# Tuning a minibinder against a bacterial GNAT acetyltransferase

Our starting design was an 82-residue minibinder aimed at a bacterial protein of the GNAT acetyltransferase family. Every structure and binding effect we will look at was computed, and none was measured.

Target sequence: MRQIEIVQAGIESLEMLMEWRMEVLRHVFVLPEDASIEELERANLRYYRQQIPQGGHVACFARVDGETVGCGGVCIYEEMPSPDNPNGRCAYLMNIYCREPYRHQGIGRVIVRWLVGQALDRGIKKIYLETTDSGRSLYKSVGFQEMKDMMHIVY

Starting design: GEPEIEEEIDVEMDLSDDDVDESDEELEEFALDAVDDAFEELDDDIDLQKLRFQVRLTKKGKVLAEYDLYYDENNKAILKRR

The two are predicted to dock like this:
Amino acid sequence: MRQIEIVQAGIESLEMLMEWRMEVLRHVFVLPEDASIEELERANLRYYRQQIPQGGHVACFARVDGETVGCGGVCIYEEMPSPDNPNGRCAYLMNIYCREPYRHQGIGRVIVRWLVGQALDRGIKKIYLETTDSGRSLYKSVGFQEMKDMMHIVY
Amino acid sequence: GEPEIEEEIDVEMDLSDDDVDESDEELEEFALDAVDDAFEELDDDIDLQKLRFQVRLTKKGKVLAEYDLYYDENNKAILKRR
Repeated sequence: MRQIEIVQAGIESLEMLMEWRMEVLRHVFVLPEDASIEELERANLRYYRQQIPQGGHVACFARVDGETVGCGGVCIYEEMPSPDNPNGRCAYLMNIYCREPYRHQGIGRVIVRWLVGQALDRGIKKIYLETTDSGRSLYKSVGFQEMKDMMHIVY
Repeated sequence: GEPEIEEEIDVEMDLSDDDVDESDEELEEFALDAVDDAFEELDDDIDLQKLRFQVRLTKKGKVLAEYDLYYDENNKAILKRR
């Protein structure tokens, strides 16, 4: 029987957090092997250093039988308070990823449930993400619903 | 080796409301999504070696594709079109 464990990663794990973040960026964006991402790497390093100690980001790793096989994160920020979100706090899931040999084993769902739980434990009920068609079914199974009335501007 | 008892899980996904280009790659993505969704009903510690998913993708009452998904000895998912 395999054992799936989600482990919270704090600032003490910064080196590992950066390795996994860069792996996600290269795979999700299908970057050429020789592409320079040094500026993006520095920006993510600053982000982790600033946000994790202040409670502005909760990161995790997924382990299967002691091996780290996936990761996830939730960005925590504020918007203006409203009746729909009286405390104004928001959670935005990012960096959800499993290495290819471990996909389609239910691990992604465990990561997402854990991250949503972290947001709820902090009193945050406005929880968002951006997904492609391929991830949509997973997020719906956790309780996410489509938001039809959002717009963005493209430059 | 010896035959193992397999748990066969039938999964069907209706794509009638989706804008699907029906390429092999896109259909495979939907099949994998259907399997990922099916884990909602499974224990987190289930033995993958005993599972076989039988996936059927339909649109407007027609079968677009059918797949089997099972796991190799390293628990890697193997998707095969029937």

The binder laid its first helix across the target's His104–Gly106 loop and the helical residues Arg109, Ser134 and Ser141. The loop after that helix reached target Val110, Arg113 and the N-terminus, while the binder's third and fourth strands met Glu100, His104 and Gln105.

A script chose the mutations, all in the binder. Each mutant was built on and compared with the best design so far, which we will call the reference.

## 1. D36Y/L48S

Binder Asp36, in the first helix, hydrogen-bonded to target His104 and lay against it. Leu48, in a loop, rested on target Arg2 and Gln105.

Predicted affinity decreased sharply, and the mutant had no reliable placement on the target. Tyrosine may have been too bulky and serine too small, but their effects could not be separated.

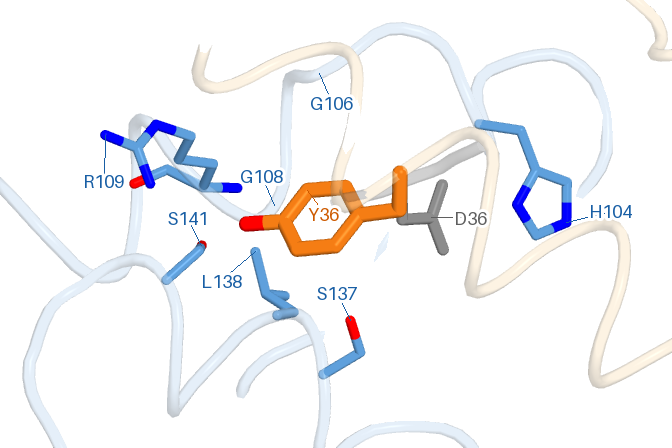
D36Y, overlaid on the reference pose, near target His104, Ser137 and Leu138, with the old side chain gray, the new one orange and target residues blue. These views use one predicted model apiece and draw its polar contacts as dashes; the text follows the consensus of the predictions, so the two can differ.

## 2. E29M/D33E

Both binder positions faced target Ser134 from the first helix: Glu29 only grazed it, while Asp33 sat against it.

This mutant ranked lower, and its position on the target became uncertain. Glutamate kept the charge at 33 but added length, so a poorer fit was possible, although methionine could also have been responsible.

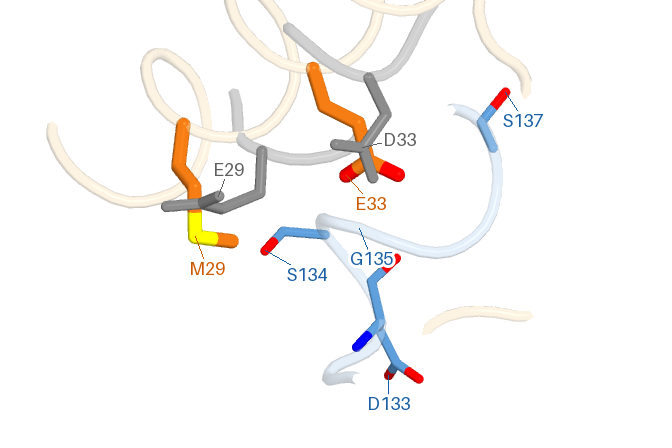
E29M and D33E beside target Asp133, Ser134, Gly135 and Ser137.

## 3. E29S/D47L

Binder Glu29 brushed target Ser134, and Asp47, in a loop, had no lasting contact with the target.

The pair underperformed badly in silico, with no dependable binding mode. Such sparse original contacts did not explain the loss.

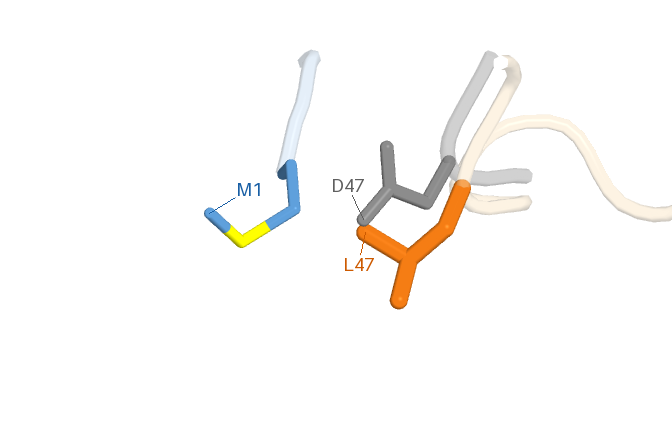
D47L with target Met1.

## 4. E40H

Binder Glu40, further along the first helix, lay against target Arg109 and Ser141.

Here predicted affinity increased, and the mutant became the reference. His40 stayed against Arg109 but left Ser141. Glutamate had formed no salt bridge with that arginine, so perhaps its negative charge had offered little to offset the cost of shedding water.

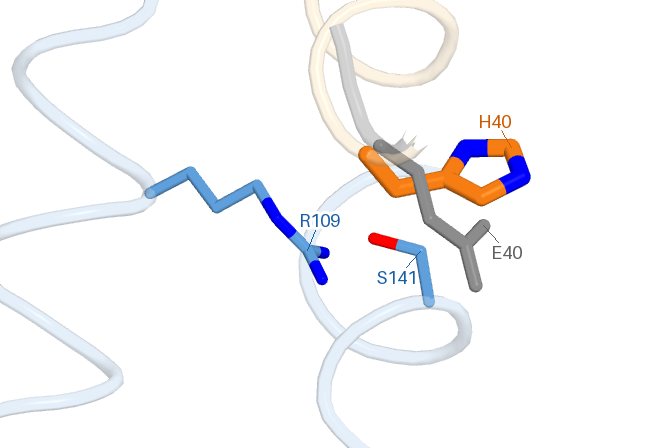
E40H beside target Arg109 and Ser141.

## 5. K76R

On the binder's fourth strand, Lys76 formed a salt bridge with target Glu100.

The arginine mutant was predicted to bind much more weakly and could not be placed with confidence. Its charge was unchanged, so the broader guanidinium group may have been at fault, though no contact showed how.

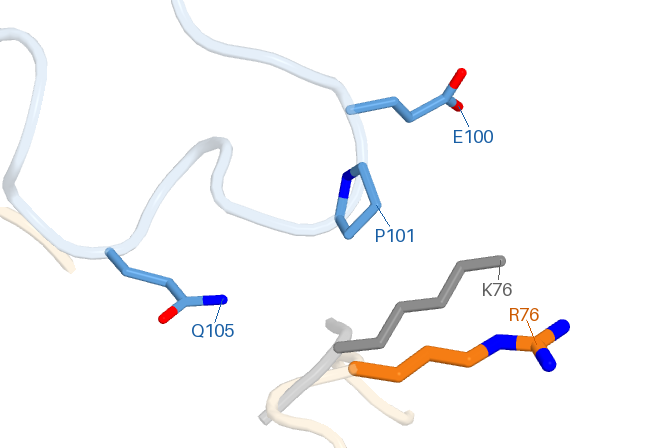
K76R near target Glu100, Pro101 and Gln105.

## 6. H40R

The binder's His40 rested against target Arg109.

Arginine outperformed histidine in silico and was carried forward. Its contact was with target Ser141 instead. A long, flexible side chain plausibly suited this spot because it could lie along the serine while holding its charge away from Arg109.

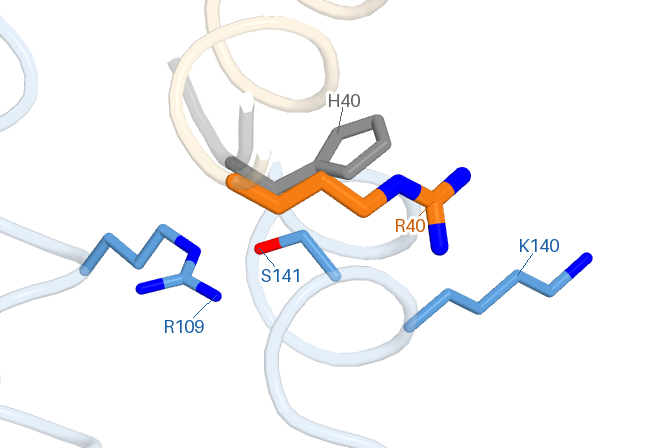
H40R among target Arg109, Lys140 and Ser141.

## 7. K76R

This mutation was now tested alongside Arg40, in a reference where binder Lys76 still paired with target Glu100.

It ranked far lower, again without a trustworthy pose. The penalty therefore appeared with either histidine or arginine at position 40.

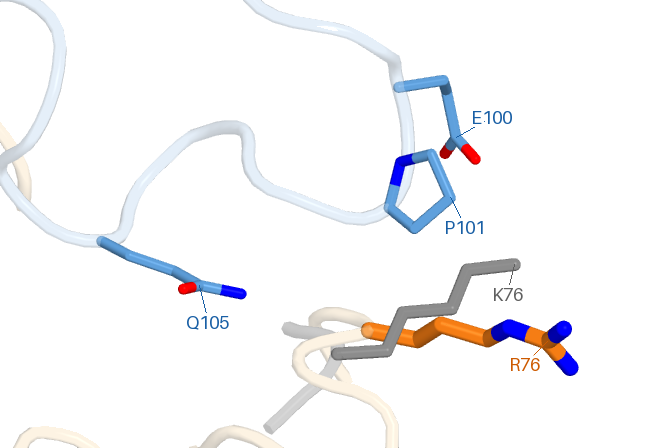
K76R, overlaid on the reference pose, near target Glu100, Pro101 and Gln105.

## 8. T58V

Binder Thr58, on the second strand, made no persistent contact with the target. Valine has nearly the same shape but lacks the hydroxyl.

Predicted affinity fell steeply. Val58 also stayed clear of the interface, yet the binder shifted on the target. That suggested an indirect effect, which the contacts did not explain.

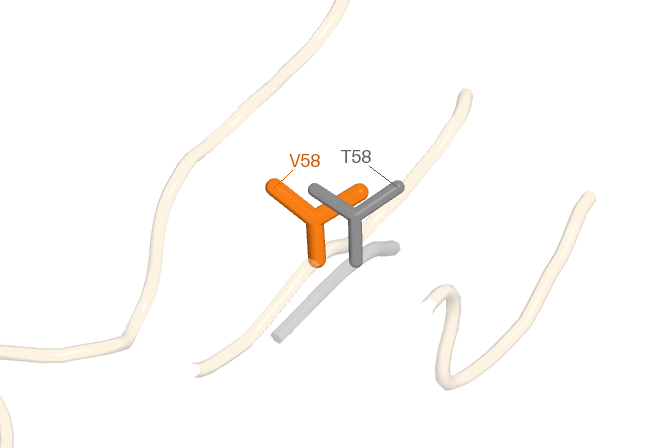
T58V, with no target residue close enough to be drawn.

## 9. D36V

Binder Asp36, which touched and hydrogen-bonded to target His104, was this time changed alone.

The mutant was predicted to bind far more weakly, with no settled pose. Valine's side chain cannot hydrogen-bond, so the likely cause was the loss of a polar partner for the histidine.

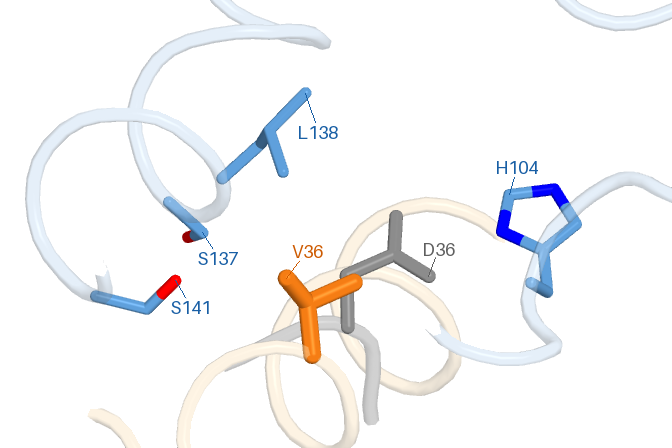
D36V near target His104, Ser137, Leu138 and Ser141.

## 10. D45P

Binder Asp45, in the loop after the first helix, made only glancing contact with target Met1 and Arg2.

Proline underperformed by a wide margin in silico. It settled against Met1, but the neighboring binder Asp44 lost its salt bridge with target Arg113. The rigid ring probably bent the loop away from the shape that pairing required.

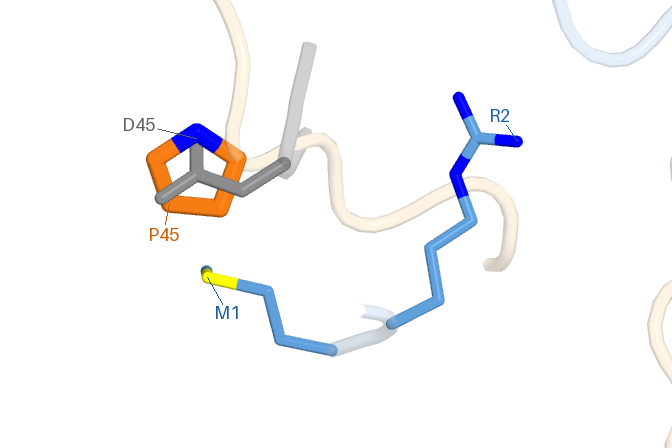
D45P beside target Met1 and Arg2.

## 11. D33G

Binder Asp33 sat against target Ser134, and glycine removed its side chain entirely.

The computed affinity decreased greatly, and no convincing pose remained. Losing a small polar partner for the serine may have mattered, as may glycine's tendency to loosen helices.

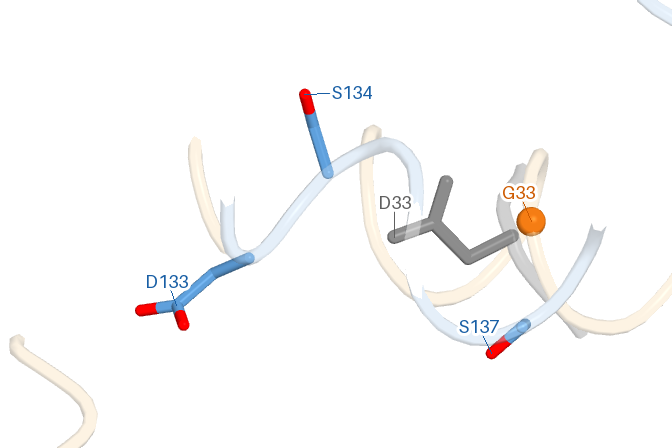
D33G, overlaid on the reference pose, near target Asp133, Ser134 and Ser137.

## 12. D33F

The same binder aspartate, next to target Ser134, was exchanged for a large aromatic residue.

This mutant ranked far below the reference and lacked a well-defined placement. With both glycine and phenylalanine faring poorly, this serine-rich patch seemed to favor aspartate's combination of compactness and polarity.

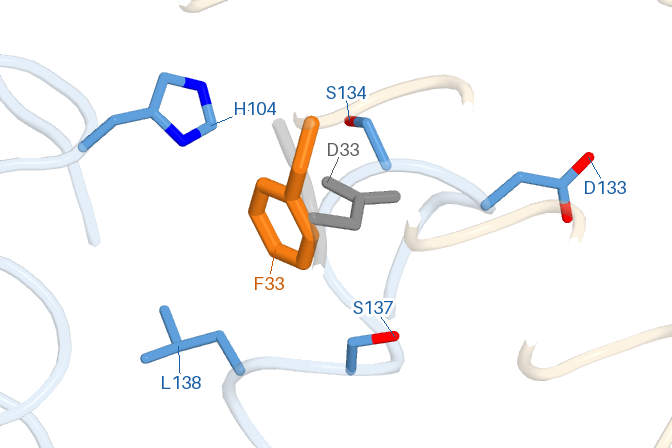
D33F near target His104, Asp133, Ser134, Ser137 and Leu138.

## 13. A38G/R40K

In the binder's first helix, Ala38 had no regular target contact, while Arg40 lay against target Ser141.

The double mutant was predicted to bind more tightly and became the reference. Lys40 kept the Ser141 contact, and Gly38 remained off the interface. Elsewhere, new hydrogen bonds involving backbone atoms linked binder Leu32 to target His104 and binder Asp33 to target Ser137.

There were apparent costs too: binder Lys76 lost its salt bridge with target Glu100, and binder Asp18 came near the similarly charged target Asp133. The helix may have seated itself well enough to outweigh them, but neither mutation could be credited alone.

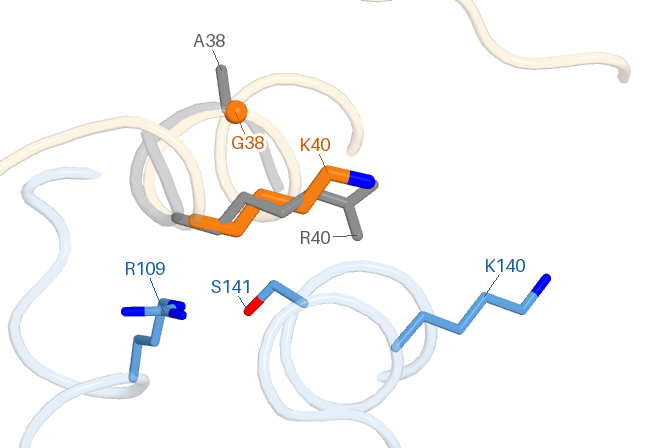
A38G and R40K with target Arg109, Lys140 and Ser141.

## 14. D33I/K76R

Binder Asp33 now touched target Ser134 and shared a backbone hydrogen bond with Ser137. Binder Lys76 no longer had a stable partner on the target.

Predicted affinity dropped heavily, and the pose was unresolved. Either mutation could have been responsible, since K76R and other replacements of Asp33 had each ranked much lower on their own.

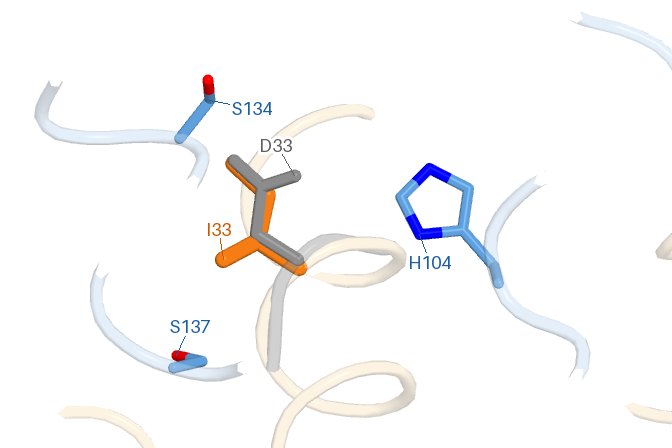
D33I, overlaid on the reference pose, near target His104, Ser134 and Ser137.

## 15. D37I

Binder Asp37, in the first helix, rested on target Ser137.

Isoleucine ranked much lower. It reached both Ser137 and Ser141, but binder Asp36 and Phe39 lost touch with target His104, and the Asp36 hydrogen bond disappeared. The branched, nonpolar side chain probably levered the helix off the histidine, a poor trade for the added local contact.

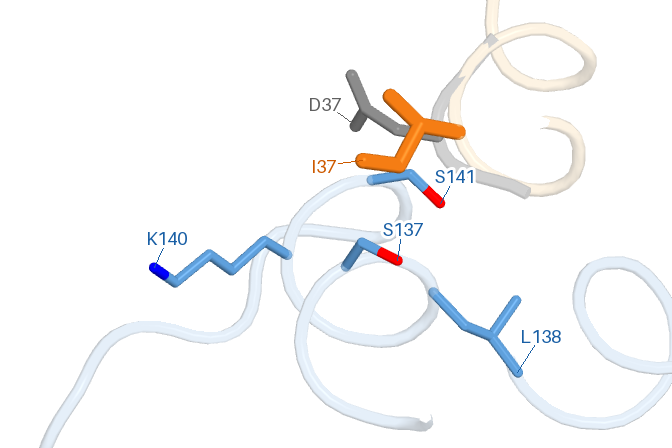
D37I beside target Ser137, Leu138, Lys140 and Ser141.

## 16. D36R/Y71N

Binder Asp36 hydrogen-bonded to target His104 and nestled against it, Ser137 and Leu138. From the binder's third strand, Tyr71 hydrogen-bonded to the His104 backbone.

The mutant underperformed severely in silico, with no credible pose. Arginine reversed the charge at 36 and asparagine shortened the reach at 71, so either could have broken the hold on His104.

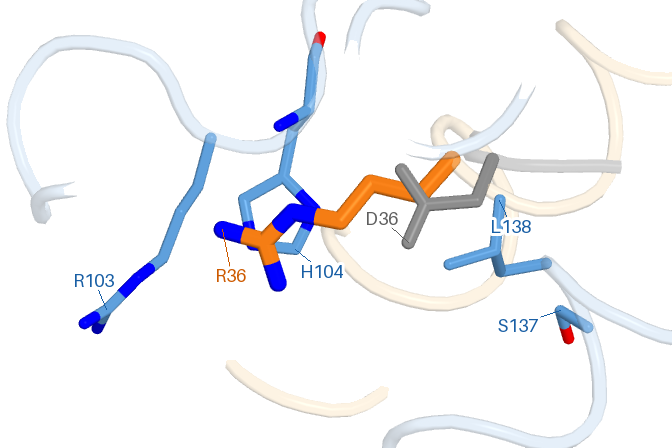
D36R, overlaid on the reference pose, near target Arg103, His104, Ser137 and Leu138.

## 17. L32E/D33V

Binder Leu32, in the first helix, lay against target His104 and shared a backbone hydrogen bond with it. Its neighbor Asp33 engaged target Ser134 and Ser137.

Much weaker binding was predicted, and the placement was again uncertain. A nonpolar contact became charged and a charged one became nonpolar, plausibly mismatching both sites, though the effects were not separated.

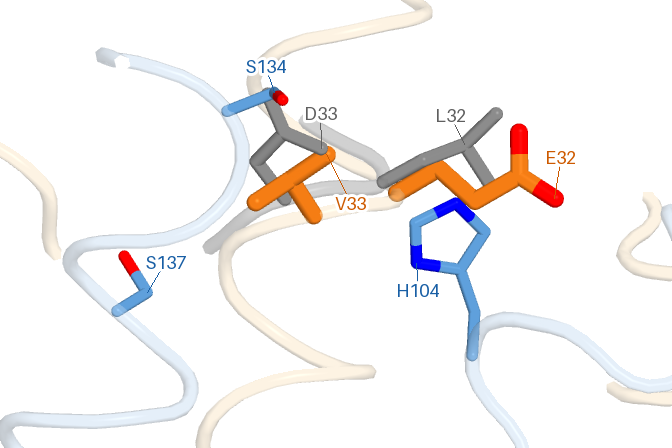
L32E and D33V, overlaid on the reference pose, near target His104, Ser134 and Ser137.

## 18. L32Y

Here binder Leu32, with its packing and backbone hydrogen bond to target His104, was changed alone.

Predicted affinity decreased. Tyr32 still touched His104, but the hydrogen bond was gone, as were the bond from binder Asp33 to target Ser137 and the contact of binder Asp36 with target Leu138. Even the separation of binder Asp18 from target Asp133 did not compensate. The larger ring likely nudged the helix out of position.

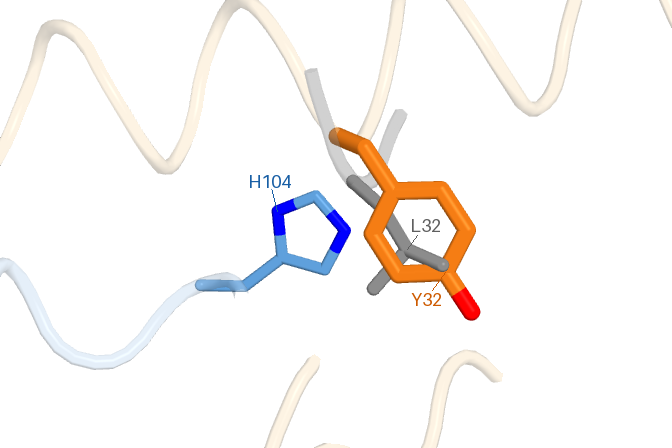
L32Y against target His104.

## What this target favors

The best design was mutant 13, which carried A38G/E40K relative to the start. It ranked far higher than the starting design, and its interface was predicted with confidence.

Final design: GEPEIEEEIDVEMDLSDDDVDESDEELEEFALDAVDDGFKELDDDIDLQKLRFQVRLTKKGKVLAEYDLYYDENNKAILKRR

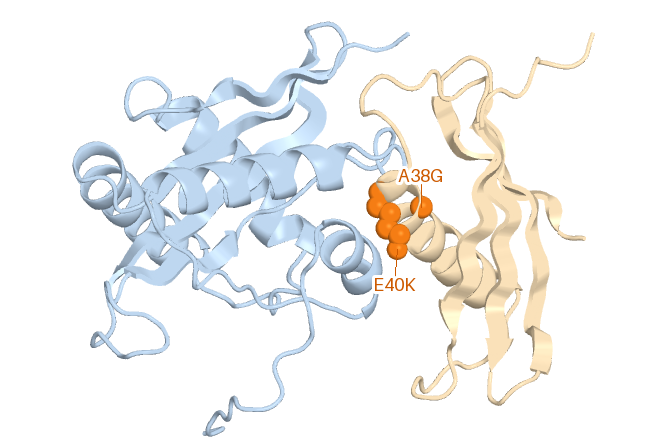
The final complex, with the target pale blue, the binder pale orange and the side chains that differ from the start shown as orange spheres.

The predictions favored a binder built around target His104. Leu32 and Phe39 supplied nonpolar packing there, while Asp36 and Tyr71 supplied hydrogen bonds. Nearby, binder Asn75 and Leu48 met target Gln105. Of these positions, only 32 and 36 were tested singly, and leucine and aspartate were preferred.

Along the target's Ser134–Ser141 stretch, the predictions favored compact aspartates at binder positions 33 and 37 and a long, positive side chain at 40, either arginine or lysine (the latter tested only with Gly38). They also favored a loop that kept binder Asp44 paired with target Arg113.

The changes to avoid, on this computed evidence, were nonpolar residues or glycine in place of those helix aspartates, a bulky ring at 32 and proline at 45. Even the conservative K76R and T58V were strongly disfavored, for reasons the contacts left unclear.